# A minibinder against a betaproteobacterial acetyltransferase

The starting design is a 75-residue minibinder that lays two helices against an acetyltransferase from Betaproteobacteria. All structures and binding effects described here come from computation, not from measurement.

Target: MTHPIAIAQAVRSACVAAALEGYERAQISGLCQEGAWEVAVDAIRMVDLKTVLQAMTENRPARCVHPVPQAPDPDSSTAAVPPPLNRDGF

Starting design: PAAAAARRRAYRRAARIMRSAARELMPILRELLEQALRESGESLSDDERRREVRSMVRDILSTLFRRFLEVILNQ

Structure prediction before any mutation:
Amino acid sequence: MTHPIAIAQAVRSACVAAALEGYERAQISGLCQEGAWEVAVDAIRMVDLKTVLQAMTENRPARCVHPVPQAPDPDSSTAAVPPPLNRDGF
Amino acid sequence: PAAAAARRRAYRRAARIMRSAARELMPILRELLEQALRESGESLSDDERRREVRSMVRDILSTLFRRFLEVILNQ
Repeated sequence: MTHPIAIAQAVRSACVAAALEGYERAQISGLCQEGAWEVAVDAIRMVDLKTVLQAMTENRPARCVHPVPQAPDPDSSTAAVPPPLNRDGF
Repeated sequence: PAAAAARRRAYRRAARIMRSAARELMPILRELLEQALRESGESLSDDERRREVRSMVRDILSTLFRRFLEVILNQ
């Protein structure tokens, strides 16, 4: 009936938790209130929508592991060139 | 007296910080919530979706402001 309300509650919970956790960690690190709040804002930017939506639909203990067939490793074409020899002053 | 003045200053500082944060957060929250509604599979009209997203953004920001005040005032 009110599917949008459930979505709103999940997003709110994730954002509030991320912000408070980031704020607390920033305070422990010695940041002032404005700096701690900037960390909290950044934590909200990092909220993963897939994780939030998965938590909404989860009815069992977290089982997000797909039985993925082993993907072929693309490691037969290695052409890495690390040229740190030249220090140009220009 | 002195405690009341300090609380009023903390409130004003929190409101200023939150107003700046709300400007940054509003587009982020709007995008998150619109995408979540689309992925939920529910079909809302454009008007209903916009109203719901706006309401949800305001609720989130209001909740964050209250929690932020609690943290500051418990210092």

The binder's first helix runs from target E34 and W37, past V41, I44 and R45, to L49 and L53. Its second helix lies along target A8, R12, V16, L20 and Y23, with binder D59 forming a salt bridge to R12. Each candidate applies swaps to the current lead, initially this design, and is compared with it.

Candidate 1. E24D + I28F + Q75E is computed to be neutral. In the first helix, D24 forms a salt bridge with target R45, which E24 only grazed, and the larger F28 reaches target I44 as well as R45. At the binder's tail, E75 loses a faint contact with target Q27. The added contacts bring no net gain, and the starting design stays.

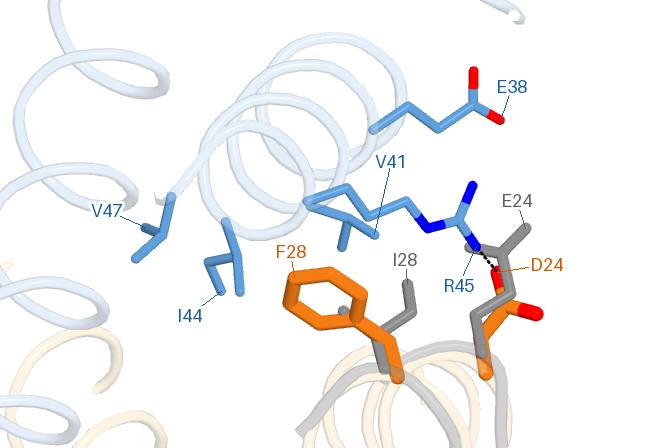
I28F and E24D near target V41, I44 and R45, with old side chains in gray, new ones in orange and target residues in blue. Only one of the repeated predictions is pictured each time, with dashes for its possible hydrogen bonds; the description keeps to bonds found in a majority of the models.

Candidate 2. R13L + I17L + S40G is computed to be favorable. L13 rests against target Q33, which the arginine only brushed. L17 keeps its contacts with target E34 and W37 and adds a backbone hydrogen bond to W37, while G40, like the serine, is marginal to the interface. Binder F68 gains target A19, L20 and A40, though I72 leaves Q33. A closer fit around W37 may explain the result, and all three swaps carry forward.

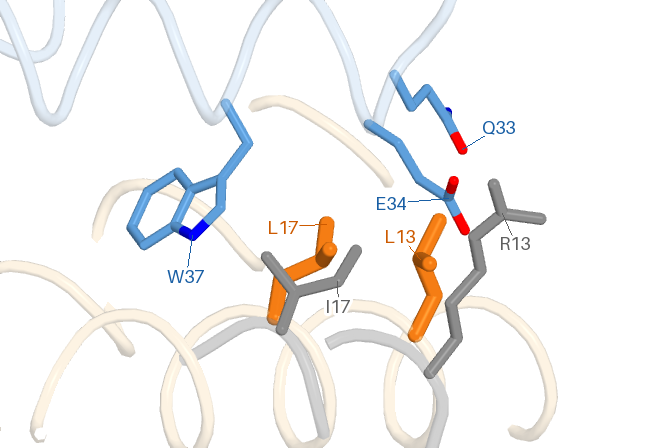
I17L and R13L beside target Q33, E34 and W37.

Candidate 3. The pair L13R + E24D is computed to be unfavorable. The restored arginine lies against target E34 instead of Q33. In the current lead, binder E24 has a salt bridge to target R45, which the shorter aspartate loses. Aspartate made that bridge in candidate 1, so its reach seems to depend on the surroundings.

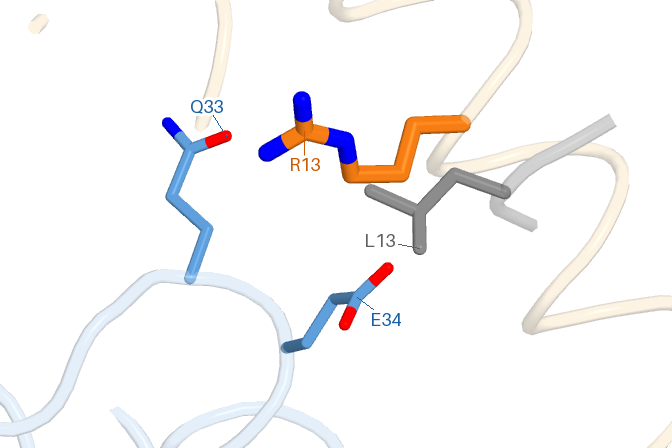
L13R with target Q33 and E34.

Candidate 4. Reverting one position, L17I, is computed to be unfavorable. The leucine sat against target E34 and W37, and with isoleucine the binder cannot be placed reliably. The two are equal in size, so shape probably matters: isoleucine branches nearer the backbone and may fit less well beside the tryptophan ring.

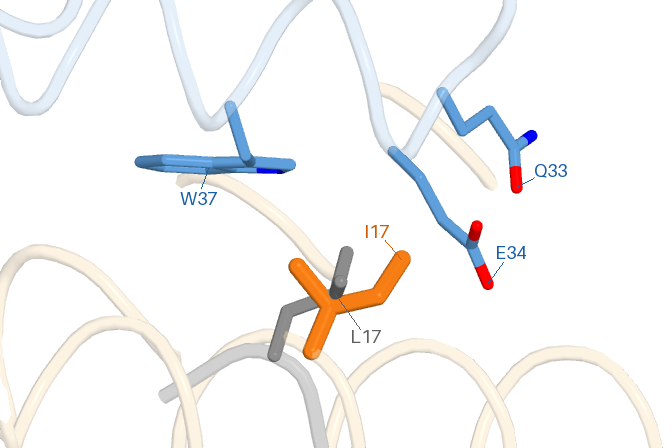
L17I next to target Q33, E34 and W37.

Candidate 5. M26K + Q35R is computed to be unfavorable, with an uncertain binding mode. Binder M26 had no lasting contact with the target, whereas Q35 lay against target L49. A charge beside that leucine could be costly, as could a disturbance within the binder at 26, but the effects cannot be separated.

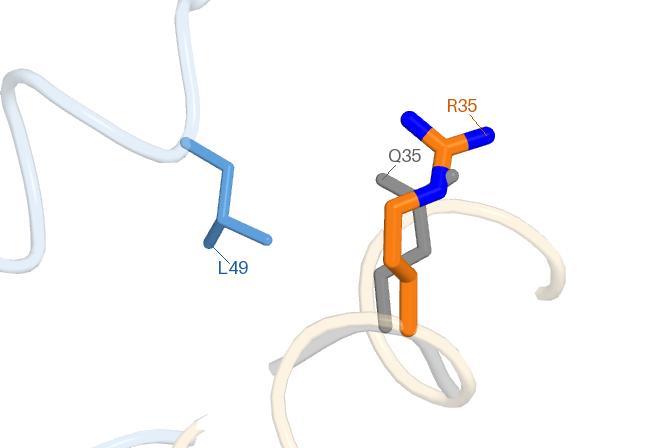
Q35R near target L49, with the variant overlaid on the earlier pose.

Candidate 6. For L17Y + A36M + F68M, the effect is computed to be strongly unfavorable, and no dependable complex emerges. Binder L17 met target E34 and W37, A36 met I7 and L49, and F68 spanned A19, L20, Y23, W37 and A40. The first two swaps may crowd their sites, while the third removes a broad aromatic face.

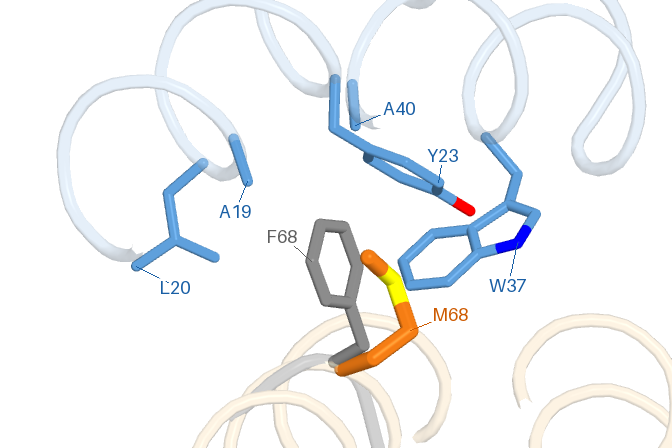
F68M among target A19, L20, Y23, W37 and A40, with the variant overlaid on the earlier pose.

Candidate 7. E39A + R54E + D59L is computed to be unfavorable and leaves the binder's placement in doubt. Alanine removes most of the side chain that met target L53, and leucine cannot keep the salt bridge from binder D59 to target R12. The charge reversal at 54 falls outside the interface.

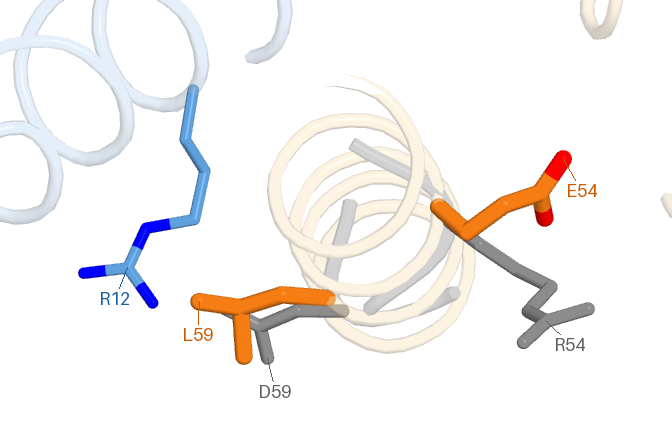
D59L and R54E, shown with target R12.

Candidate 8. L32N + L64M is computed to be very unfavorable. Binder L32 lightly contacted target V47 and L49, and L64 sat against V16 and I44. A polar amide and a more flexible chain may suit these nonpolar surfaces poorly, but the modelled complex is too uncertain to show how.

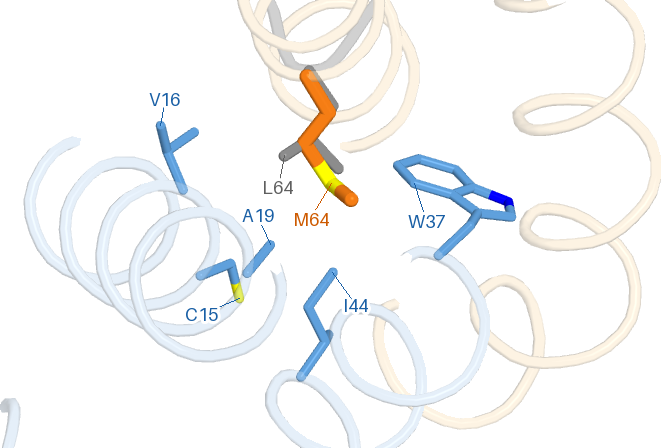
L64M amid target C15, V16, A19, W37 and I44, with the variant overlaid on the earlier pose.

Candidate 9. On its own, L64D is computed to be unfavorable, again without a trustworthy placement. It puts a carboxylate where leucine met target V16 and I44. This likely sacrifices hydrophobic contact and draws a charge away from water.

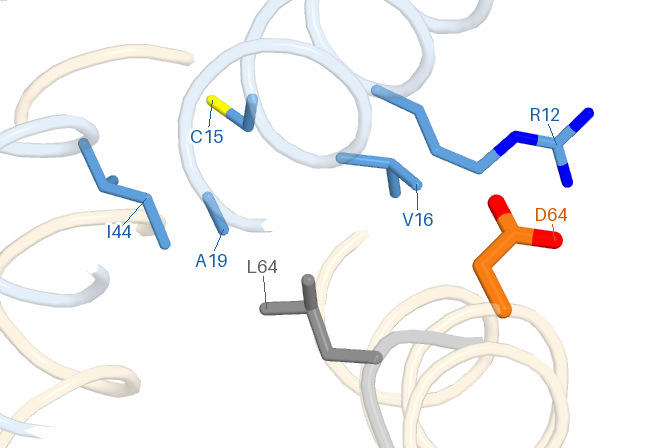
L64D near target R12, C15, V16, A19 and I44, with the variant overlaid on the earlier pose.

Candidate 10. A21L + L64F is computed to be markedly unfavorable, and the binding mode is unresolved. Both swaps add bulk, at 21 against target W37 and at 64 against V16 and I44, so crowding is plausible. With candidates 8 and 9, this suggests that position 64 needs leucine's shape as well as its hydrophobicity, although only the aspartate was tested alone.

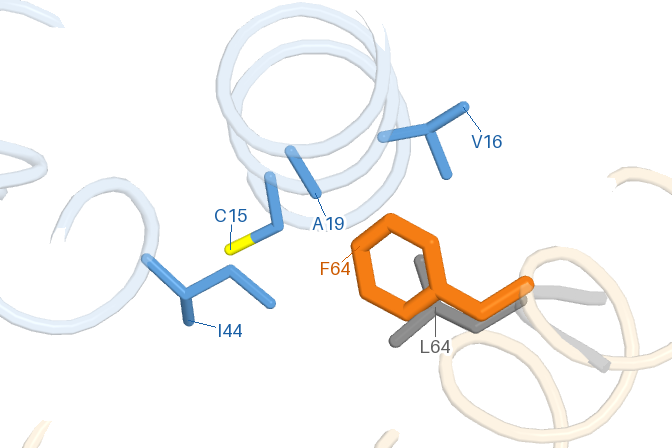
L64F beside target C15, V16, A19 and I44.

Candidate 11. The set L25R + E39F + F68E is computed to be unfavorable, with no reliable docking. Binder L25 covered target V41 and I44, and F68 the patch around Y23 and W37, so two hydrophobic contacts receive charges. A phenylalanine at 39, where glutamate met target L53, does not make up for the rest.

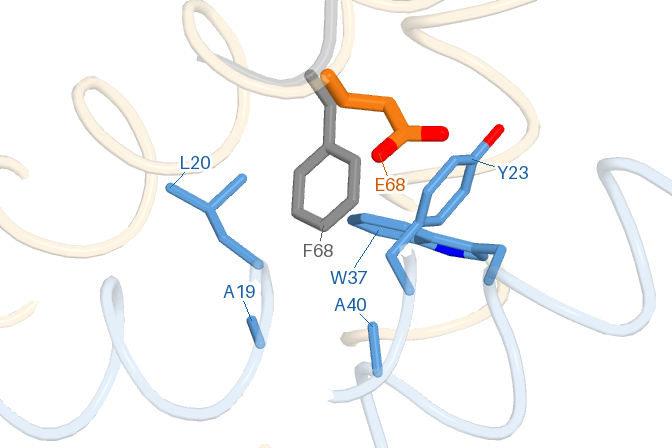
F68E among target A19, L20, Y23, W37 and A40, with the variant overlaid on the earlier pose.

Candidate 12. A21T + S55R is computed to be favorable. Alanine simply rested on target W37, whereas threonine also hydrogen-bonds to it and reaches target V41. A small side chain with both a hydroxyl and a methyl seems well suited here. Neither residue at 55 engages the target steadily, so T21 is the likelier contributor, though it is not isolated. Both swaps join the current lead.

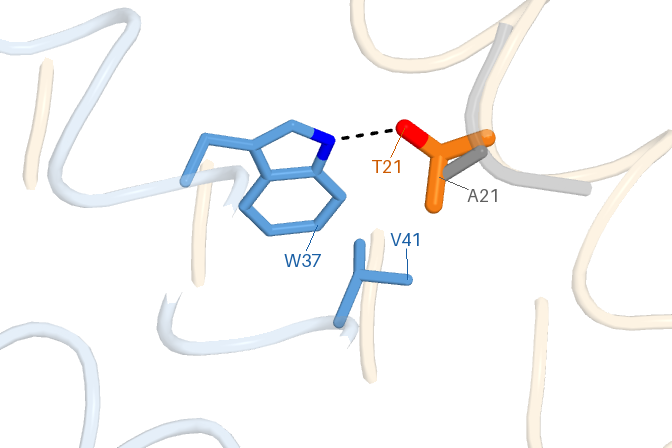
A21T with target W37 and V41.

Candidate 13. L17I + T21S + E70R is computed to be unfavorable. I17 keeps target W37 but loses E34, echoing the preference for leucine in candidate 4. S21 retains the hydrogen bond to W37 but, lacking the methyl, no longer meets V41. Position 70 stays clear of the target, and binder R67 loses target L20.

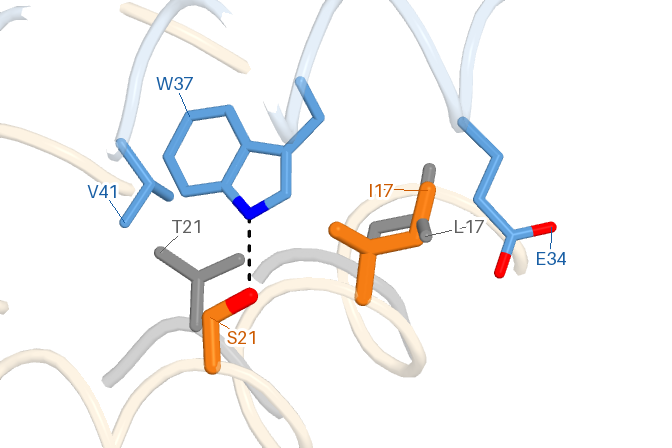
T21S and L17I near target E34, W37 and V41, with the old binder overlaid on the new pose.

Candidate 14. The single swap E52L is computed to be strongly favorable and is carried forward. In the second helix, glutamate skimmed target I5, and leucine skims both I5 and A8. Removing a charge beside these nonpolar residues may help, but such light contacts do not explain so large a gain. The binder also repositions: L17, L25 and M56 gain target Q33, V41 and R12, respectively, while L25 leaves I44 and T21 loses both V41 and its hydrogen bond to W37.

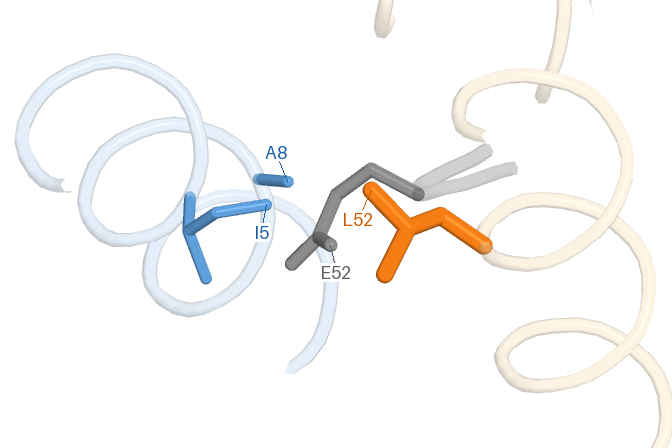
E52L by target I5 and A8, with the old binder overlaid on the new pose.

Candidate 15. L37V + D59L + I60T is computed to be unfavorable. The shorter valine gives up a firm contact with target P4 and I7 for a weak one with P4 and A8. L59 touches target R12 but cannot pair with its charge. T60 also turns up against R12, abandoning the hydrophobic C15, V16 and I44. The binder moves, and its E42 loses target P4 and I7.

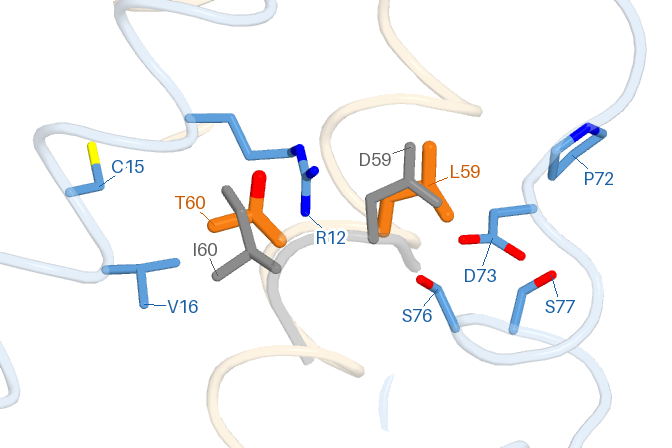
I60T and D59L near target R12, C15 and V16, with the old binder overlaid on the new pose.

Candidate 16. P1S + L37V + M56N is computed to be heavily unfavorable. Position 1 stays away from the target, V37 only grazes target P4 and I7, and N56 meets A8 where methionine lay along R12. The binder settles differently, breaking the salt bridge from its R16 to target E34. Shortening two hydrophobic side chains may loosen its hold on the target's first helix.

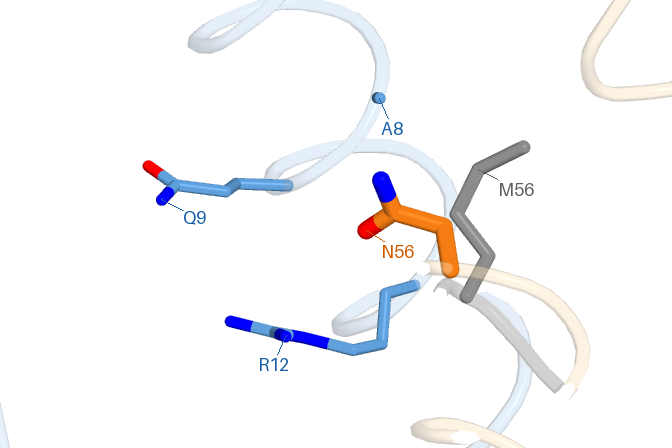
M56N beside target A8, Q9 and R12, with the old binder overlaid on the new pose.

Candidate 17. L33T + L44M + I72V is computed to be favorable. In the loop between the binder's helices, the longer M44 covers target I5 as well as P4. V72 firms up a slight contact with target Q33, while T33 touches A8 more lightly than leucine did. Binder E42 gains target T2 and M56 gains A8, although R55 comes near the like-charged target R12. Better coverage of the target's N-terminal end may be responsible, and all three swaps are kept.

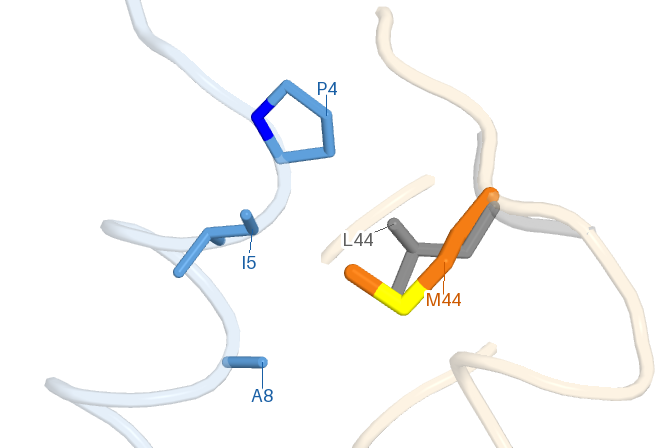
L44M with target P4, I5 and A8.

Candidate 18. G41A alone is computed to be sharply unfavorable. The loop glycine had no stable target contact, and alanine adds one with target P4. However, the binder is displaced, with its E42 losing target T2 and P4 and its L17 losing Q33. The turn may need a backbone conformation that glycine adopts more easily, or may lack room for a methyl.

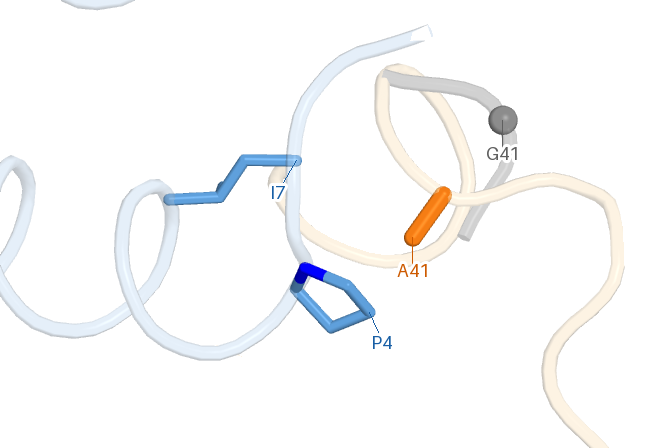
G41A near target P4 and I7.

Candidate 19. A10R + M56N + D59L is computed to be unfavorable. Position 10 remains out of contact. N56 stays beside target R12 and trades side-chain packing with A8 for a hydrogen bond to its backbone. L59 touches target R12 and P74 but forfeits the salt bridge, and binder I60 loses target V16 and I44. The new contacts apparently do not repay these losses.

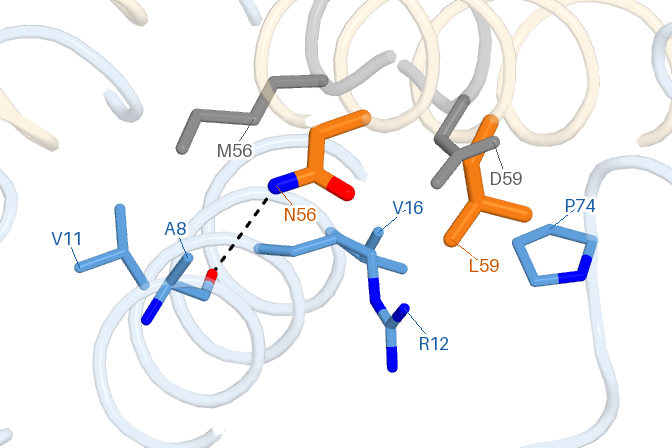
M56N and D59L with target A8, V11, R12, V16 and P74.

The best design overall is candidate 17, which carries R13L + I17L + A21T + L33T + S40G + L44M + E52L + S55R + I72V. It is computed to be far more favorable than the start, and its interface is predicted with confidence.

Final design: PAAAAARRRAYRLAARLMRSTARELMPILRELTEQALREGGESMSDDERRRLVRRMVRDILSTLFRRFLEVVLNQ

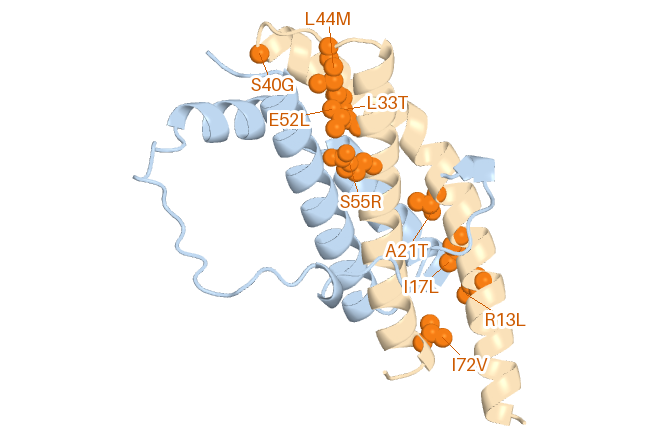
The final complex, with the target in pale blue, the binder in pale orange and side chains that differ from the start as orange spheres.

The predictions favor a binder that surrounds target W37 with well-fitted side chains: leucine rather than isoleucine at binder position 17, a compact threonine at 21 and phenylalanine at 68. They favor a hydrophobic core of binder L25, I60 and L64 over target V41, I44, V16 and A19. At the target's N-terminal end, they favor binder L37, M44, L52 and M56 near target P4, I5, I7 and A8, with glycine at 41 in the loop. Charged side chains appear to belong where they have partners, with binder R16, E24, D59 and R67 facing target E34, R45, R12 and E24, respectively.

The predictions disfavor a charge at binder position 52 or 64, isoleucine at 17 and alanine at 41, each shown by a single swap. Less certainly, since these changes came in groups, they disfavor replacing F68, shortening L37 or M56, adding much bulk at 21 or 64, and giving up the D59 salt bridge.